Nanobody mutants against a Pseudomonas carrier domain-containing protein

The surface covered by this nanobody took in the face of a helix near the target's N-terminus, the loop that follows it, and a second patch of helix and loop farther along the chain. The target is a carrier domain-containing protein from Pseudomonas, and the sequence used may be just one domain of it. Every structure and binding verdict here came from computation, not experiment.

Target sequence: MNRTDIQLYIHSTIEQQLAAQQSDAPHLDLAQLFNCLERLFGVQLDPDRVLRQVSTINDLSRVIQSMTLPDRASA

Starting nanobody: EVQLVESGGGLVQAGGSLGLSCSASGLTSSILLMGWYRQAPGKQREFVARIFDDSLASYADTVKGRFTISRDNAKNTVYLQMNSLKPEDTAVYYCSSLTLRSRSYWGQGTLVTVSS

Modelled complex:
Amino acid sequence: MNRTDIQLYIHSTIEQQLAAQQSDAPHLDLAQLFNCLERLFGVQLDPDRVLRQVSTINDLSRVIQSMTLPDRASA
Amino acid sequence: EVQLVESGGGLVQAGGSLGLSCSASGLTSSILLMGWYRQAPGKQREFVARIFDDSLASYADTVKGRFTISRDNAKNTVYLQMNSLKPEDTAVYYCSSLTLRSRSYWGQGTLVTVSS
């Protein structure tokens, strides 16, 4: 899966949480976010480990892409 | 300590334009997204626009086509260009930022008044 598609899914997932929060200060439920991303991409994301490595959408998409590419080696 | 400082508010005639800016300082991690919310008298605060670290933006339906959000990641600054302003756009505009670690921050707000 290419990085742009991964980035779009990450954006969409975050937007869904933020849309539900109405007028309060925006925040992310990281457990829910990472659960959604795990199901979408078929990967395991430990928030504590991931957050030590990433702070941006670009970083997160790279990490997810690397987890979804074992088939590239078989080609 | 994280601080968001808004500027650019003021009085403007309907149909006019106004540019807002907001600078973030004191952050210990990269900002995932920055955005603008607004609160009119007697109403709940509402989302206006947000922009992610990769410059993808989204807007409330009530401002699409009239407002443009942009950011300068090197300066941790977000801008809101407001065109074709209506009296209904009168509100206090709040800058927000959010890091991936779920910390969010608000500015003090800047008043925009659109006269008819």

Residues are numbered sequentially along each chain, not by an antibody scheme. All mutations were in the nanobody, and each mutant was built from and compared with the reference, the best design up to that point.

Mutant 1. S58N changed a CDR2 serine that hydrogen-bonded to the target's Glu15. The mutation was predicted to be harmless but no help, and the starting design remained the reference. Asn58 kept the hydrogen bond and lay closer against Glu15, while the nanobody's Arg50 lost its salt bridge to that glutamate. The gain and the loss may have cancelled.

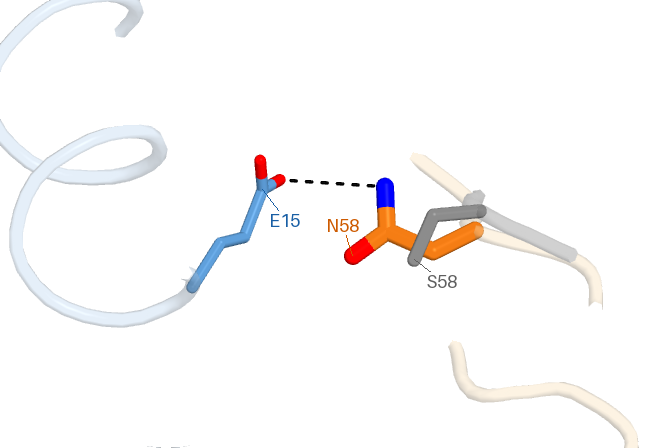
S58N beside the target's Glu15, with the old side chain in gray, the new one in orange and target residues in blue. These views use one predicted model apiece and draw its polar contacts as dashes; the discussion ignores those that don't recur across predictions.

Mutant 2. L33M, R50H and L100A touched all three CDRs. Leu33 had only grazed the target's Leu18, Arg50 had paired with Glu15 and rested against Leu18, and Leu100 had covered Leu51, Val54 and Ser55. By the model, this mutant was far less likely to bind. It could not be placed on the target with confidence. Histidine is shorter than arginine and mostly uncharged, and alanine offers little hydrophobic surface, so either could have been costly, but the three effects could not be separated.

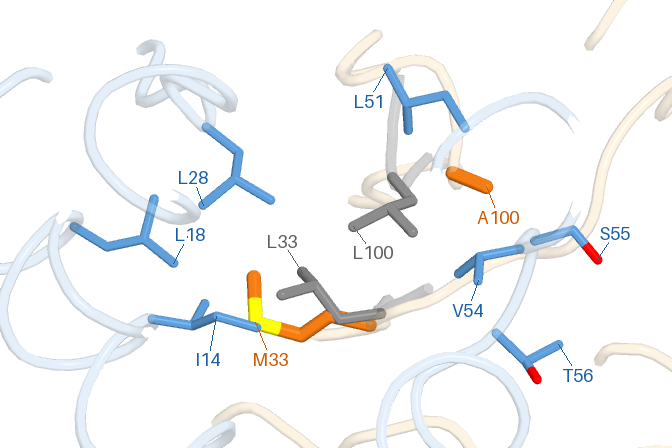
L100A and L33M, shown with target residues including Leu18, Leu51, Val54 and Ser55.

Mutant 3. F52L, L98I and L100V exchanged one hydrophobic side chain for another at each site. Phe52 in CDR2 had sat among the target's His11, Ile14, Glu15 and Ile57. In CDR3, Leu98 had met the target's Leu28, and Leu100 the patch around Leu51. The set was predicted to be severely damaging, and no reliable complex emerged. Shape probably mattered as well as hydrophobicity, since the mutant gave up a flat ring and gained two stiffer, beta-branched residues.

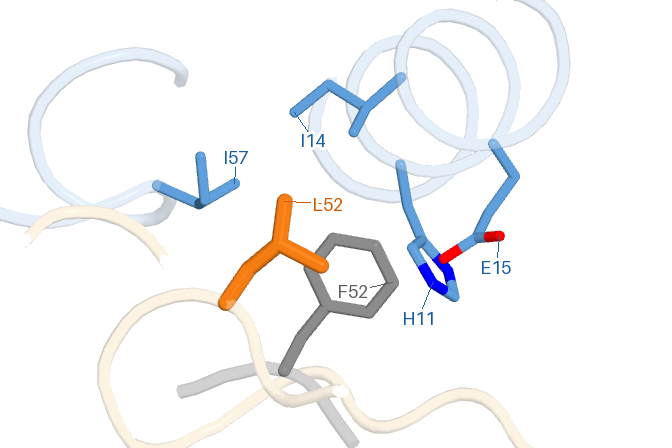
F52L among the target's His11, Ile14, Glu15 and Ile57.

Mutant 4. L33Y put a large ring in CDR1, where leucine had scarcely reached the target's Leu18. It was predicted to be tolerated, and the reference did not change. Tyr33 made firm contact with Leu18, and the framework residues Tyr37 and Arg45 reached the target's Ser23. However, the nanobody's Leu32 left Thr56 and its Ser104 left Pro26, so the ring seemed to redistribute contacts without a net gain.

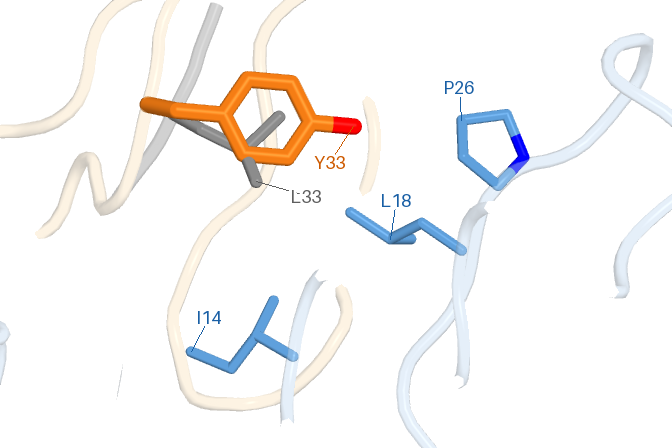
L33Y with the target's Ile14, Leu18 and Pro26.

Mutant 5. F52Y and S55G both lay in CDR2. Phe52 had touched the target's His11, Ile14, Glu15 and Ile57, whereas the nanobody's Ser55 had no lasting contact. The mutant was a better predicted binder and became the reference, so both mutations were carried forward. Tyr52 kept all four neighbors and added a hydrogen bond to Glu15, while Gly55 stayed clear of the target. The new hydroxyl was a plausible cause, although glycine may also have eased the turn in the loop.

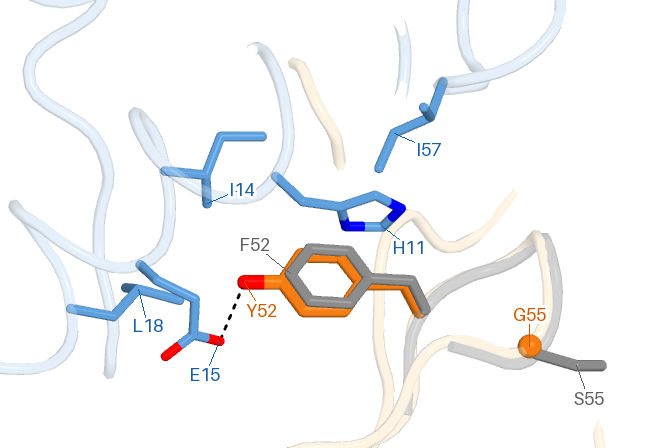
F52Y and S55G near the target's His11, Ile14, Glu15, Leu18 and Ile57.

Mutant 6. S30R replaced a CDR1 serine at the fringe of the target's Ser55 and Thr56. S102N replaced a CDR3 serine that leaned on the target's Leu28 and hydrogen-bonded to its backbone. The pair was predicted to be neutral and was not kept. Arg30 reached Ser55, and Asn102 reproduced both contacts with Leu28, suggesting that either small polar residue could serve there. Elsewhere, gains and losses looked evenly matched.

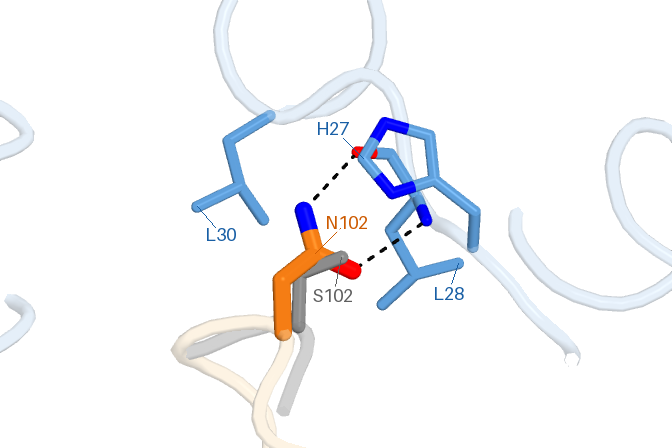
S102N beside the target's His27, Leu28 and Leu30.

Mutant 7. S30G, Y52F and L56G each removed side-chain atoms. Ser30 had brushed the target's Ser55 and Thr56, Tyr52 had hydrogen-bonded to Glu15, and Leu56 in CDR2 had rested against His11. The mutant was about as likely to bind as the reference, by the model, and was set aside. Phe52 kept the ring contacts without the hydrogen bond, and both glycines made only faint contact. The nanobody's Asp53 gained a bond to the backbone of Asn58 and its Asp54 reached Gln7, which may have compensated. The tyrosine hydroxyl appeared dispensable in this setting.

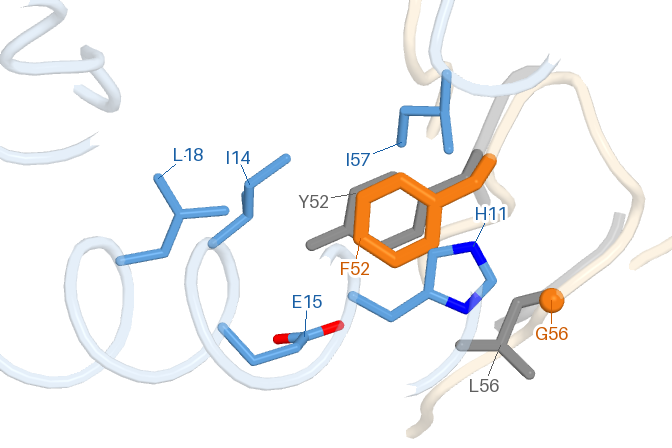
Y52F and L56G with the target's His11, Ile14, Glu15, Leu18 and Ile57.

Mutant 8. R50Q, Y52H and S102T altered the two CDR2 residues bonded to the target's Glu15 and the serine bonded to the backbone of Leu28. The result was a far poorer predicted binder, with no dependable placement on the target. Glutamine cannot form a salt bridge, and histidine has a smaller, more polar ring than tyrosine. Weakening both partners of Glu15 was a likely cause, though the threonine could have contributed.

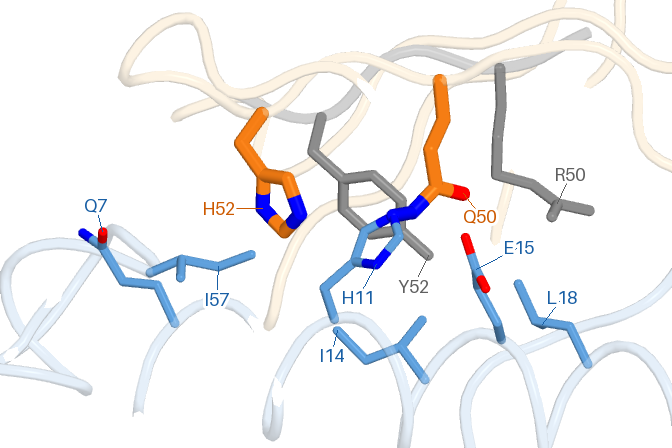
Y52H and R50Q, shown with target residues including His11, Ile14, Glu15 and Leu18.

Mutant 9. Y52F, D53M and S104A were made together. Tyr52 had bonded to the target's Glu15, Asp53 had lain against Thr56 and Ile57 and bonded to the Ile57 backbone, and Ser104 in CDR3 had touched Pro26. The combination was predicted to be harmful. Phe52 lost Glu15, Met53 found no stable partner, and Ala104 hardly reached Pro26. Since Y52F had been tolerated in mutant 7, suspicion fell mainly on D53M: methionine cannot reproduce a carboxylate's hydrogen bonding.

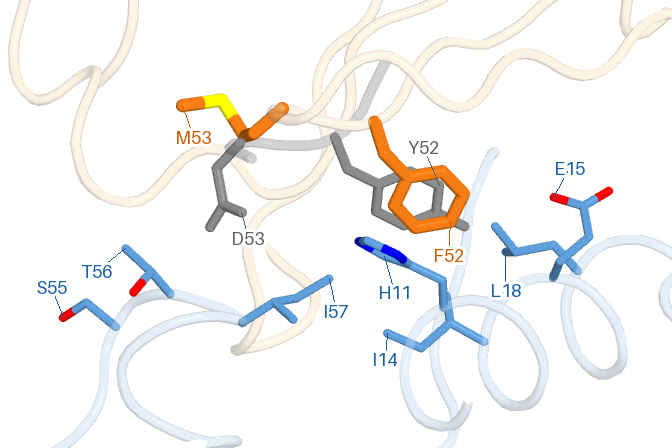
Y52F and D53M with target residues including His11, Glu15, Thr56 and Ile57.

Mutant 10. Y52I alone replaced the ring that contacted the target's His11, Ile14, Glu15 and Ile57. This mutation was predicted to be highly damaging. Ile52 still touched His11 and Ile57 but reached neither Ile14 nor Glu15. The site apparently needed a broad ring to span all four residues, which also fitted the poor showing of the mutants carrying leucine or the smaller histidine there.

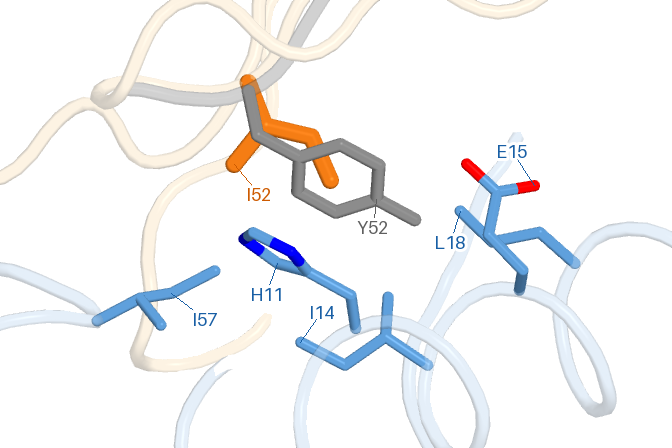
Y52I with the target's His11, Ile14, Glu15, Leu18 and Ile57.

Mutant 11. S30T, L56F and S58R enlarged three side chains. Ser30 had been at the edge of the target's Ser55 and Thr56, Leu56 had contacted His11, and Ser58 in this reference only skimmed Glu15. Predicted binding was essentially unchanged, and the reference stood. Thr30 met Thr56, Phe56 stayed against His11, and Arg58 formed a salt bridge with Glu15. That bridge may have added little because the nanobody's Arg50 and Tyr52 already engaged the glutamate.

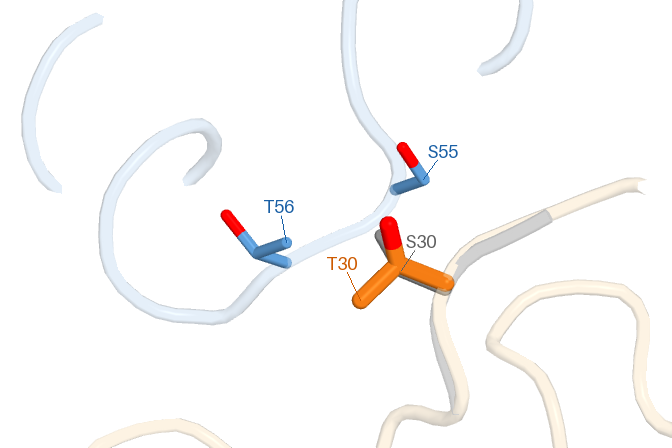
S30T beside the target's Ser55 and Thr56.

Mutant 12. S96L changed a serine at the base of CDR3 that had no consistent target contact. The model found the mutant no more or less likely to bind, so it was not adopted. Leu96 reached the target's Pro26, but the nanobody's Leu98 let go of that proline and its Trp106 lost Ala25. One hydrophobic contact seemed simply to have replaced others.

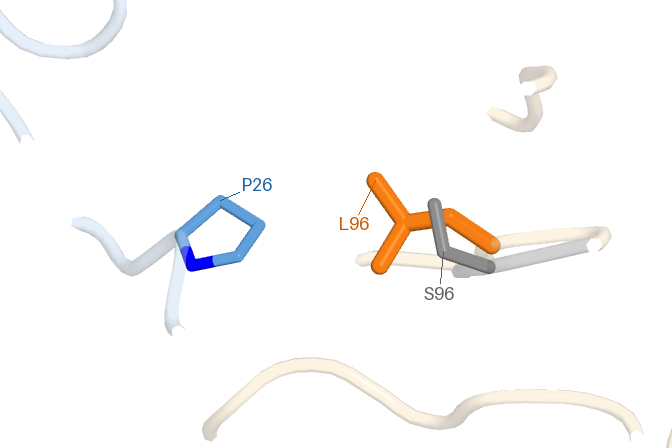
S96L next to the target's Pro26.

Mutant 13. L56S put a small polar residue where leucine had rested against the target's His11. This made a poorer predicted binder. Ser56 kept only a glancing contact with His11, and the nanobody's Leu98 and Trp106 lost Pro26 and Ala25, respectively. Those losses did not fully explain the result, because mutant 7, with glycine here and two other mutations, had shared them and held level.

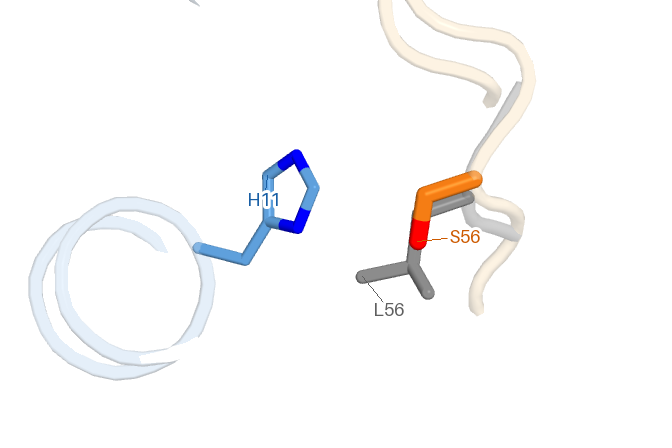
L56S next to the target's His11.

Mutant 14. L56R, S96L and S102N were combined. Leu56 had touched the target's His11, Ser96 had no regular partner, and Ser102 had held Leu28 through contact and a backbone hydrogen bond. Together they were predicted to be advantageous, and all three passed into the new reference. Arg56 stretched across both Leu8 and His11, Leu96 met Pro26, and Asn102 added His27 while keeping Leu28. The nanobody's Asp53 also gained hydrogen bonds to Thr56 and the Asn58 backbone. S96L and S102N had each appeared in a neutral mutant, which pointed toward the long arginine, but a joint effect remained possible.

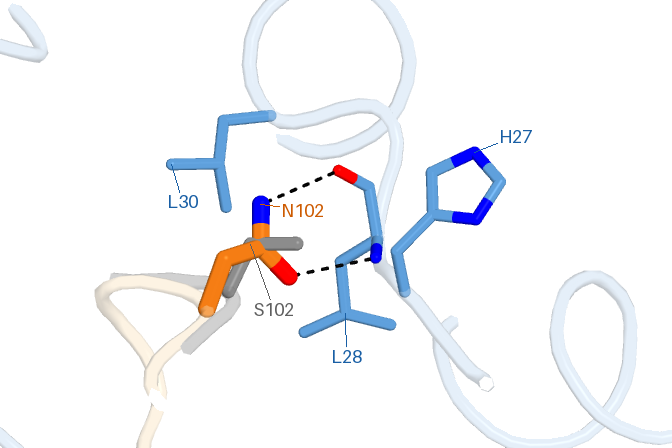
S102N with the target's His27, Leu28 and Leu30.

Mutant 15. D53S and D54H removed two neighboring acids from CDR2. Asp53 had hydrogen-bonded to the target's Thr56 and to the backbone of Ile57 and Asn58, and Asp54 had touched Ile57. The pair was predicted to be very harmful. His54 now lay against His11, which Ser53 only grazed, and the nanobody's Arg50 lost both Glu15 and Leu18. The loop appeared to have shifted without its hydrogen-bond anchor. This agreed with mutant 9, although neither mutant isolated position 53.

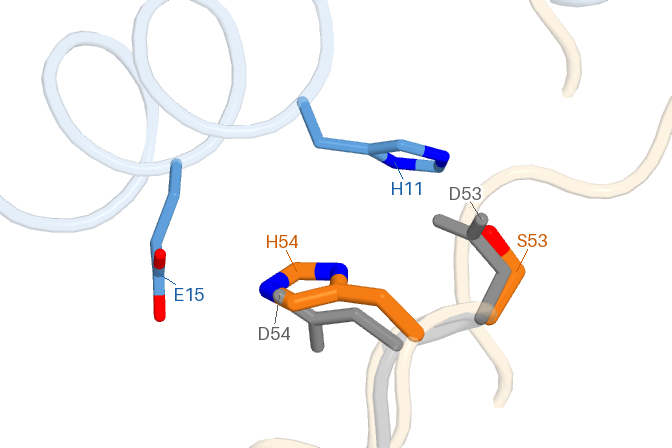
D53S and D54H near the target's His11 and Glu15, with the old binder laid onto the new pose.

Mutant 16. L32I, Y52R and N102Y changed one residue in each CDR. Leu32 had bridged the target's Ile14, Thr56 and Ile57, Tyr52 had occupied the site between His11 and Ile57 while bonding to Glu15, and Asn102 had held His27 and Leu28. The mutant was much less likely to bind, by the model, which gave no trustworthy complex. Given mutant 10, losing the ring at 52 may have been enough, leaving the other two mutations hard to judge.

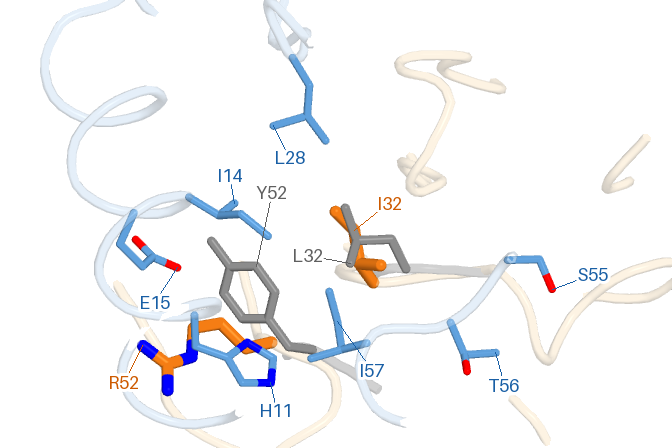
Y52R and L32I, shown with target residues including His11, Ile14, Glu15, Thr56 and Ile57.

Mutant 17. L33I, R50K and L100Y revisited the positions of mutant 2. Leu33 had lightly touched the target's Leu18, Arg50 had engaged Glu15 and Leu18, and Leu100 had lain against Leu51 and Ser55. This was a much poorer predicted binder. Ile33 remained marginal, and Lys50 kept the salt bridge but lost Leu18. Tyr100 extended to Thr56 and bonded to the Ile57 backbone, while the nanobody's Asp53 lost its bonds to Thr56 and Asn58, and Leu32 lost Thr56. The tyrosine may have crowded those residues, though the lysine could share the blame.

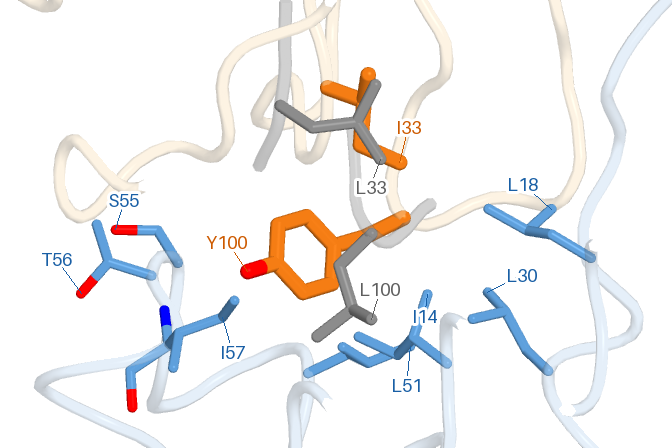
L100Y and L33I with target residues including Leu18, Leu51, Ser55, Thr56 and Ile57.

Mutant 18. S58A removed the hydroxyl from a serine that, in this reference, hydrogen-bonded to the target's Glu15. The mutation was predicted to be helpful and was kept. Ala58 made only slight contact with Glu15, and nothing else changed, so the contacts did not explain the gain. With asparagine and arginine also bringing no benefit here, another polar partner for Glu15 seemed unnecessary.

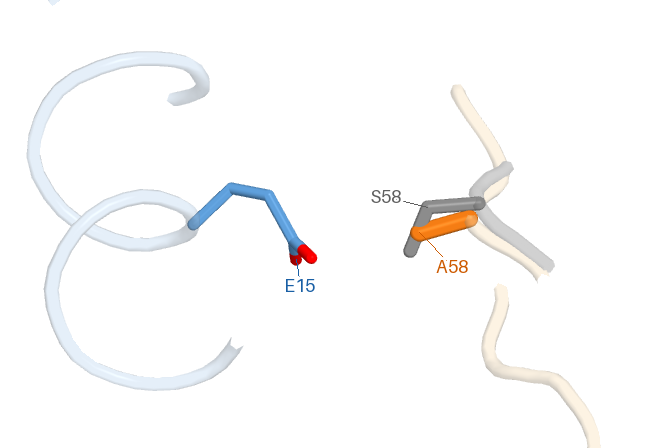
S58A beside the target's Glu15.

Mutant 18 was the best design overall, carrying F52Y, S55G, L56R, S58A, S96L and S102N. It was a far better predicted binder than the starting nanobody, and its interface was modelled with confidence.

Final nanobody: EVQLVESGGGLVQAGGSLGLSCSASGLTSSILLMGWYRQAPGKQREFVARIYDDGRAAYADTVKGRFTISRDNAKNTVYLQMNSLKPEDTAVYYCLSLTLRNRSYWGQGTLVTVSS

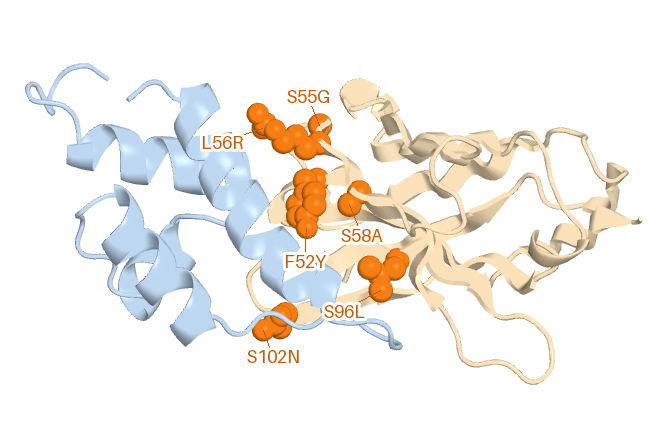
The final complex, with the target in pale blue, the nanobody in pale orange and side chains that differ from the start as orange spheres.

Against this target, the predictions favored an interface centered on CDR2. The clearest need was a six-membered aromatic ring at nanobody position 52, tyrosine or phenylalanine, set among the target's His11, Ile14 and Ile57. Beside it, they favored Arg50 for Glu15 and Leu18, and Asp53 for Thr56 and the backbone of Ile57 and Asn58, though both were only ever changed alongside other residues. The best design also had a long arginine at 56 across the target's Leu8 and His11, and a small nonpolar alanine at 58.

Around that core, the favored design placed leucines on hydrophobic spots: Leu32 against the target's Ile14 and Ile57, Leu96 and Leu98 along Pro26 and Leu28, and Leu100 against Leu51. Serine or asparagine at 102 supplied a hydrogen bond to the Leu28 backbone, while position 30 accepted varied side chains. The predictions argued against losing the aromatic ring at 52 or putting serine at 56 and, less directly, against replacing Arg50, Asp53 or Leu100. They gave no reward for crowding more polar partners onto Glu15 from position 58.